# Tuning an Antibody Fv Against a Rieske Domain-Containing Protein

The antibody covered a patch of strands, loops and short helices on a Rieske domain-containing protein from Streptomycetaceae. This surface mixed nonpolar side chains with exposed backbone and charged residues.

Target sequence: MSPFRRERPPVCLGPLASLPEDVPTRVGTSPPVAILRHGDTVHVFEDRCPHAGAILSRGTLTNEHLTCPAHKATFEIATGRSLGPIPCRPLRTYKSWTENNLVYHSPSPRPTRKSNASPCPNQP

Starting antibody: VH: QVQLVQSGAEVKKPGASVKVSCKAFGYTNLFQALHWVRQAPGQGLEWVGWITPFVAKTNYAQKFQGRVTMTRDTSISTAYMELSRLRSDDTAVYYCARETPTPGERDIWGQGTMVTVSS VL: DIQMTQSPSSVSASVGDRVTIACRASESISIALNWYQQRPGKAPQLLIYAADNLQSGVPSRFSGSGSGTDFTLTINSLQPEDFATYYCQQTFSDLWTFGGGTKLEIK

The predicted pose of the binder on its target:
Amino acid sequence: MSPFRRERPPVCLGPLASLPEDVPTRVGTSPPVAILRHGDTVHVFEDRCPHAGAILSRGTLTNEHLTCPAHKATFEIATGRSLGPIPCRPLRTYKSWTENNLVYHSPSPRPTRKSNASPCPNQP
Amino acid sequence: QVQLVQSGAEVKKPGASVKVSCKAFGYTNLFQALHWVRQAPGQGLEWVGWITPFVAKTNYAQKFQGRVTMTRDTSISTAYMELSRLRSDDTAVYYCARETPTPGERDIWGQGTMVTVSS
Amino acid sequence: DIQMTQSPSSVSASVGDRVTIACRASESISIALNWYQQRPGKAPQLLIYAADNLQSGVPSRFSGSGSGTDFTLTINSLQPEDFATYYCQQTFSDLWTFGGGTKLEIK
Repeated sequence: MSPFRRERPPVCLGPLASLPEDVPTRVGTSPPVAILRHGDTVHVFEDRCPHAGAILSRGTLTNEHLTCPAHKATFEIATGRSLGPIPCRPLRTYKSWTENNLVYHSPSPRPTRKSNASPCPNQP
Repeated sequence: QVQLVQSGAEVKKPGASVKVSCKAFGYTNLFQALHWVRQAPGQGLEWVGWITPFVAKTNYAQKFQGRVTMTRDTSISTAYMELSRLRSDDTAVYYCARETPTPGERDIWGQGTMVTVSS
Repeated sequence: DIQMTQSPSSVSASVGDRVTIACRASESISIALNWYQQRPGKAPQLLIYAADNLQSGVPSRFSGSGSGTDFTLTINSLQPEDFATYYCQQTFSDLWTFGGGTKLEIK
């Protein structure tokens, strides 16, 4: 048995030009994944709020900060960093790029930067 | 505005196949999942599966694995659900439904397609 | 697979009544639960998403609560248009799973 793990191929998400500007869009479900286009930049991120599992792509986007629709946990999409007010683990993000007008992402999430925030509590 | 318009009612015999279409009008995110849900007369809602329109990635409910095929033709903004080896308990209204993309917008469902399977 | 159990299967009530409908998931789904209203001959319509968020245009007499496995839809001061069938739905996993429905009938 080979000790090397083959790197999984990139996931193709579709044409950049068809992706709406600044509209978080759910594009994968195992794992749950969403995409956000801002100009020529795309961000691919976990579409499950670390706080309580709500669908993040249904949240409110302001200045590339995405606020969970349930309990207002807010994340910087480019980095996954939790911005409060509810402290959460960072949102998982994926390396993404465009090639020949198609958007791709790595199947493995980026390593997260450690946050000073506590894990999101499950609150009523 | 965005609408989902489905093909008309179908009457089929046991053992046949049926293919229901769902055409999108208005702005359509090519990445969003389109779900199929059925409802037998007098019964509850039953999820069949979903397809992403552009790359045609699919996920089917276990009950329908091996009998359902979801496809699409992006050039006409149309998705399809085909159910094979029909039996009488497949008699239902079949709905397509778009994944709701943003808060404040209403969910989008097709009008439903009645499929009747009878001898 | 996650199963959703809804109770009661039907309830009779009068205009002005308060009605509570329960939904239980077979495993934790956090707050990934929607409620739908379906009128006869019509497609379902989303009422509540993420357990307790009212969909745009839904009257404030509707409310949702719960997390984990136990969820509740409450309708305060029933109106004639509220007599319909109500479904819960989990969206925690890739699969949509609906509860069995609760038919709300006029007494």

All structures and outcomes here came from computation, and none was measured. Residues are numbered sequentially along each chain, not by an antibody scheme. Antibody residues are marked heavy or light, and all others belong to the target. Each trial was compared with the parent sequence, the best design up to that point.

## Trial 1

Changing heavy valine 55 to leucine was expected to enhance affinity greatly, and the variant became the parent sequence. The starting antibody could not be placed reliably on the target, whereas heavy Leu55, in CDR-H2, now rested against the target's Pro121. Leucine reaches farther than valine, which may have helped the loop meet a nonpolar surface.

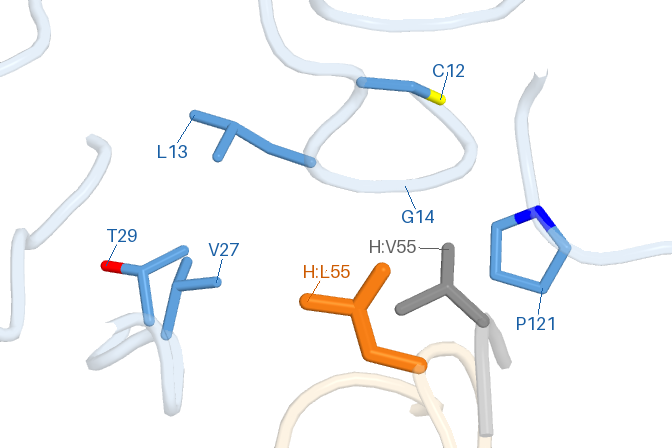
Heavy valine 55 (gray) to leucine (orange), with target residues in blue, including Leu13, Val27 and Pro121. In every panel, a dashed line is a polar contact in that particular model; the discussion ignores those that don't recur across predictions.

## Trial 2

Heavy proline 53 to glutamine, with light phenylalanine 92 to tryptophan, was predicted to reduce affinity, and neither was kept. Heavy position 53, in CDR-H2, made no lasting target contact in either form. In CDR-L3, light Phe92 had lain against Gly53 and Ala54, while tryptophan kept Gly53 and hydrogen-bonded to Arg48 through its backbone. Light Ser30 lost contacts with Ala70 and His71, perhaps because the larger ring shifted the light chain.

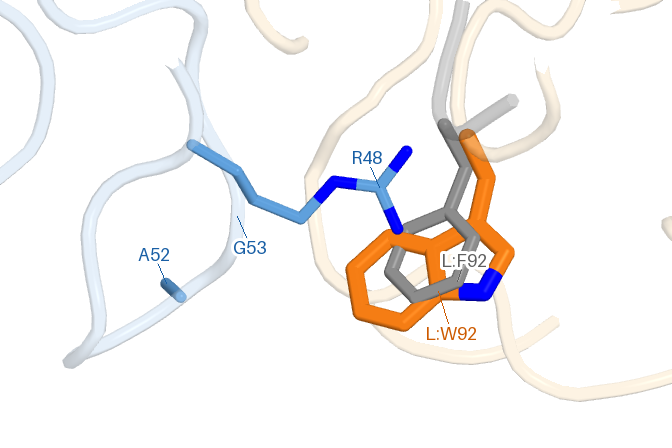
Light phenylalanine 92 to tryptophan near target Arg48, Ala52 and Gly53, with the old binder overlaid on the new pose.

## Trial 3

Light threonine 91 to glutamate and light phenylalanine 92 to leucine left expected affinity about the same, so the parent sequence stood. Light Glu91 replaced a backbone hydrogen bond to Arg58 with a salt bridge and leaned on Ile55. Light Leu92 only grazed Arg48 and Gly53, giving up the ring's packing, and light Asp94 lost its salt bridge to Arg26. Gains and losses may have cancelled.

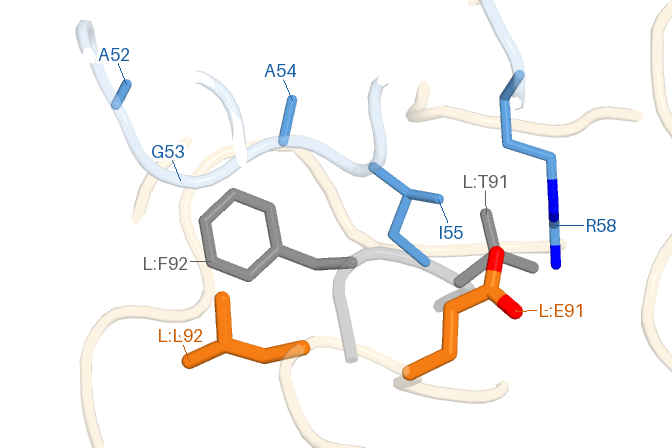
Light threonine 91 to glutamate and light phenylalanine 92 to leucine, with target Gly53, Ala54, Ile55 and Arg58.

## Trial 4

Heavy leucine 30 to asparagine was expected to reduce affinity sharply and was dropped. This CDR-H1 leucine had packed against Ser18 and hydrogen-bonded to it through its own backbone. With asparagine, no dependable binding arrangement emerged. Since asparagine offers the same backbone, the nonpolar side chain was probably what mattered.

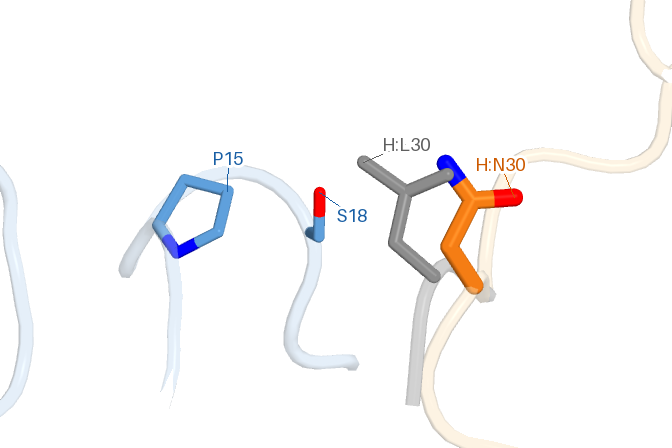
Heavy leucine 30 to asparagine, beside target Pro15 and Ser18.

## Trial 5

Pairing heavy asparagine 29 to arginine with light serine 30 to aspartate greatly reduced predicted affinity, and both were discarded. Heavy Asn29 had brushed Ser18, Pro20 and Thr25, but arginine found no stable partner, and neighboring heavy Leu30 lost its bond to Ser18. In CDR-L1, light Ser30 had hydrogen-bonded to His71 and the Ala70 backbone, whereas aspartate merely skimmed that area. Either new charge could have been responsible.

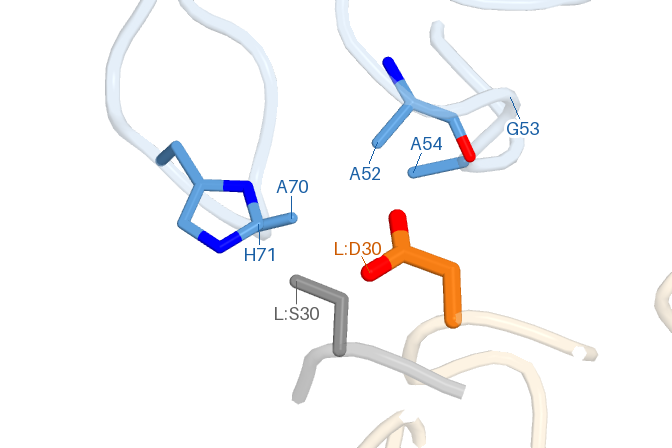
Light serine 30 to aspartate, near target Ala52, Ala70 and His71.

## Trial 6

Heavy phenylalanine 31 to glutamine and light isoleucine 31 to tryptophan were together expected to reduce affinity severely, so neither was retained. Heavy Phe31 had nestled among Leu13, Gly14, Pro15, Ser18, Leu19, Thr25, Val27 and Ile35, while light Ile31 had covered Pro69 and Ala70. The variant could not be positioned with confidence. Polar glutamine probably suited that largely hydrophobic patch poorly, although tryptophan's bulk may also have interfered.

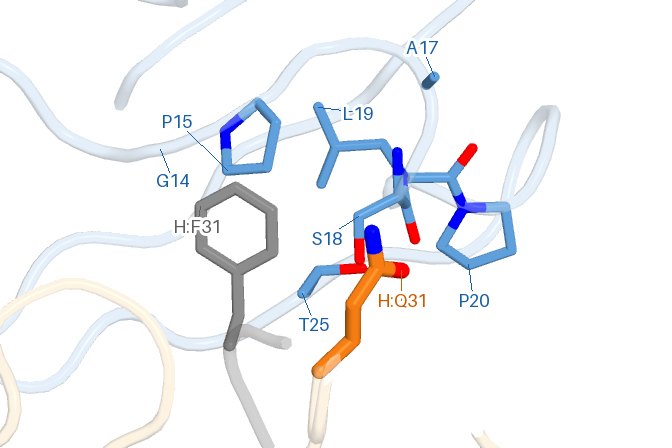
Heavy phenylalanine 31 to glutamine near target Pro15, Ser18, Leu19 and Thr25, with the variant overlaid on the earlier pose.

## Trial 7

Light threonine 91 to glutamate, with light aspartate 94 to glutamate, was expected to enhance affinity, and both entered the parent sequence. Light Glu91 again met Ile55 and paired with Arg58. Light position 94 traded its salt bridge with Arg26 for a hydrogen bond to the target's Ser30 and packing against that serine and Pro32. Heavy Tyr27, heavy Asn29 and heavy Phe31 also gained hydrogen bonds to Leu19, Thr25 and Gly28, respectively. Light Glu91 had brought no net gain in trial 3, so the accompanying change seemed to matter.

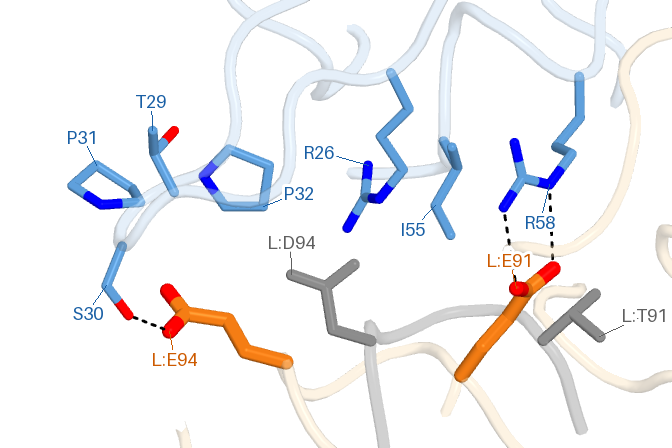
Light threonine 91 and light aspartate 94, each to glutamate, with target Arg26, Ser30, Pro32, Ile55 and Arg58.

## Trial 8

With heavy asparagine 29 to phenylalanine and light serine 93 to glycine, predicted affinity fell steeply, and the parent sequence stayed. Phenylalanine could not reproduce asparagine's hydrogen bond to Thr25, and heavy Tyr27 lost its hold on Ser18 and Leu19. Light position 93 exchanged a faint contact with Arg48 for a backbone hydrogen bond to Arg26, apparently too little to compensate.

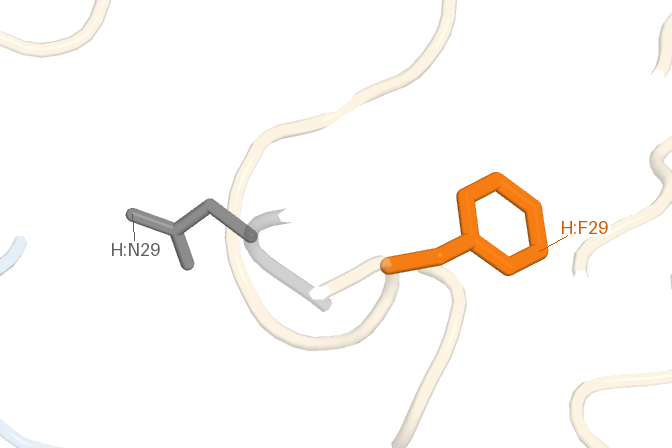
Heavy asparagine 29 to phenylalanine, with the old binder overlaid on the new pose and no target residue close enough to draw.

## Trial 9

Heavy leucine 55 to tryptophan plus heavy proline 101 to alanine was expected to reduce affinity greatly and was set aside. Leucine had touched Leu13, whereas tryptophan lay against Cys12 and bonded to its backbone. Heavy position 101, in CDR-H3, remained in marginal contact. CDR-H1 lost hydrogen bonds to Leu19, Thr25 and Gly28, suggesting that added bulk or a looser CDR-H3 had unsettled the fit.

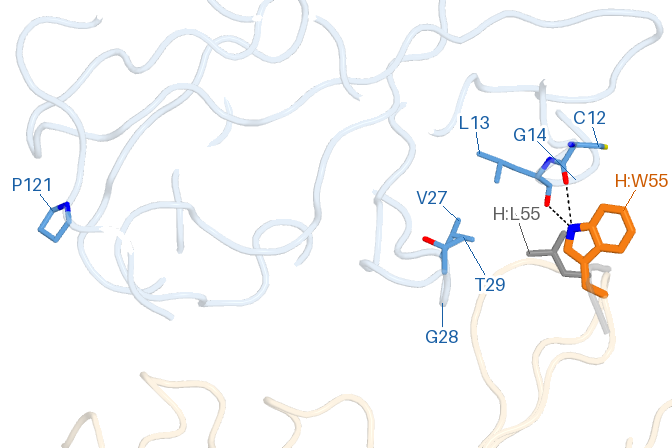
Heavy leucine 55 to tryptophan, near target Cys12, Leu13 and Gly28.

## Trial 10

Changing heavy asparagine 59 to aspartate reduced modelled affinity, so asparagine stayed. Neither residue engaged the target consistently from this CDR-H2 position. Heavy Lys57 gained a hydrogen bond to Gly28, while heavy Phe31 lost its own and, like heavy Thr28, lost contact with Ser18. The effect appeared indirect, and the contacts did not reveal its cause.

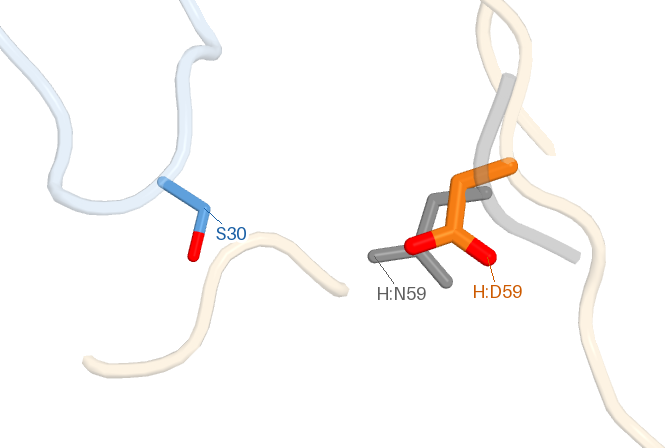
Heavy asparagine 59 to aspartate, with target Ser30.

## Trial 11

Heavy asparagine 29 to phenylalanine, with heavy glutamate 105 to leucine, was predicted to reduce affinity strongly, and neither was adopted. Heavy position 105, in CDR-H3, lost only a glancing contact with Val23. As in trial 8, the Thr25 hydrogen bond vanished and heavy Tyr27 let go of Ser18 and Leu19. The repetition implicated phenylalanine, though it was never tested alone.

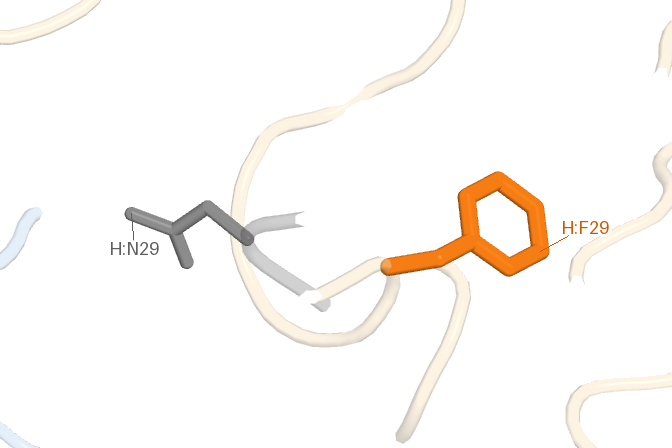
Heavy asparagine 29 to phenylalanine, with the old binder superimposed on the new pose and no target residue within drawing range.

## Trial 12

Light phenylalanine 92 to isoleucine was expected to reduce affinity and was not kept. Its backbone hydrogen bond to Arg48 survived, but packing moved from Arg48 to Gly53, and CDR-H1 lost contacts with Ser18, Leu19 and Thr25. A flat ring may have seated the antibody better than a branched side chain.

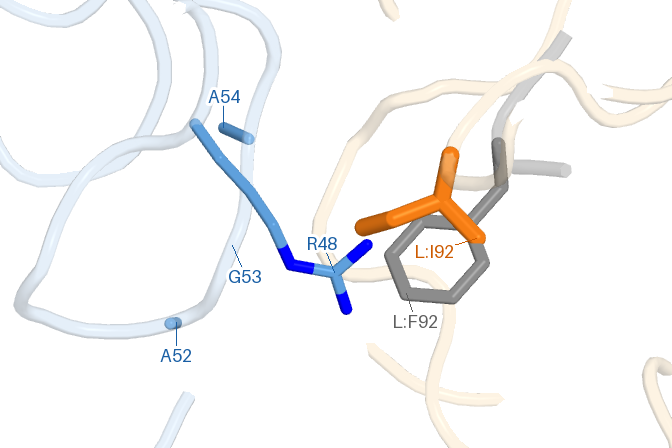
Light phenylalanine 92 to isoleucine, beside target Arg48, Gly53 and Ala54.

## Trial 13

Heavy glutamate 99 to aspartate and light glutamate 94 to proline made little difference to predicted affinity, leaving the parent sequence in place. In CDR-H3, heavy Glu99 had formed salt bridges with Arg26 and Arg58, but the shorter aspartate reached only Arg58. Light Pro94 gave up the target's Ser30 and Pro32, while light Ala32 gained packing against Ile55. Keeping the charge pair with Arg58 may have made the losses tolerable.

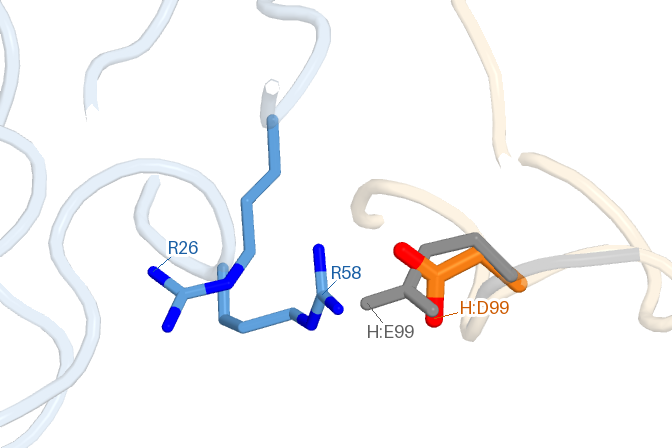
Heavy glutamate 99 to aspartate, with target Arg26 and Arg58.

## Trial 14

Combining heavy leucine 55 to tryptophan with heavy glutamate 99 to glutamine was expected to reduce affinity sharply, and both were dropped. Tryptophan again moved the contact from Leu13 to Cys12, and neutral glutamine engaged neither Arg26 nor Arg58. Losing the charge plausibly hurt, but the same tryptophan had accompanied a large decline in trial 9, so the causes could not be separated.

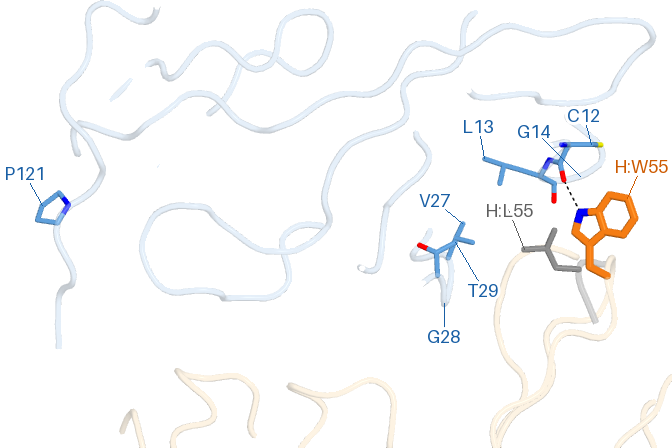
Heavy leucine 55 to tryptophan, beside target Cys12, Leu13 and Val27.

## Trial 15

Heavy threonine 102 to serine and light alanine 32 to serine were expected to enhance affinity, and both were carried forward. In CDR-H3, threonine had rested on Val23, whereas serine hydrogen-bonded to the backbones of Pro24 and Ser57. Light position 32, in CDR-L1, still only grazed Ile55, and now Ala54 too. Removing threonine's methyl group may have let the hydroxyl approach the target backbone, although neither change was tested alone.

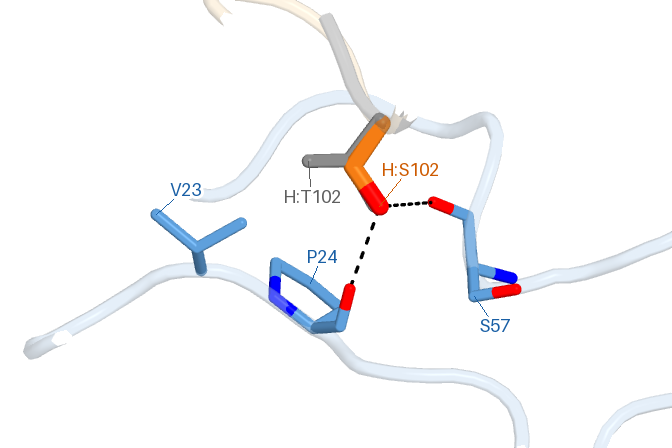
Heavy threonine 102 to serine, with target Val23, Pro24 and Ser57.

## What this target wants from a binder

The best design came from trial 15, with predicted affinity far above the start. It carried heavy Leu55, heavy Ser102, light Ser32, light Glu91 and light Glu94.

Final antibody: VH: QVQLVQSGAEVKKPGASVKVSCKAFGYTNLFQALHWVRQAPGQGLEWVGWITPFLAKTNYAQKFQGRVTMTRDTSISTAYMELSRLRSDDTAVYYCARETPSPGERDIWGQGTMVTVSS VL: DIQMTQSPSSVSASVGDRVTIACRASESISISLNWYQQRPGKAPQLLIYAADNLQSGVPSRFSGSGSGTDFTLTINSLQPEDFATYYCQQEFSELWTFGGGTKLEIK

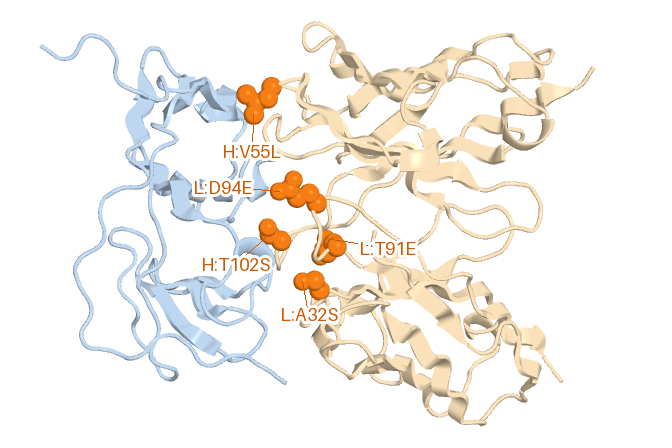
The final complex, with the target pale blue, the antibody pale orange and side chains differing from the start as orange spheres.

The predictions favored nonpolar side chains over the patch around Leu13 and Pro15, with heavy Phe31 at the center and heavy Leu30, heavy Phe54 and heavy Leu55 around it. Beside that patch they favored hydrogen bonding, from heavy Tyr27 to the Ser18 and Leu19 backbone and from heavy Asn29 to Thr25.

Acidic partners appeared to suit the target's arginines: heavy Glu99 paired with Arg26 and Arg58, and light Glu91 with Arg58. The preferred design also had a small hydroxyl side chain at heavy 102, isoleucine at light 31 against Pro69 and Ala70, and phenylalanine at light 92 near Arg48.

Single changes argued against asparagine at heavy 30, aspartate at heavy 59 and isoleucine at light 92. With less certainty, because the changes came in pairs, the predictions also disfavored large residues at heavy 29, glutamine at heavy 31, tryptophan at heavy 55 and loss of the charge at heavy 99.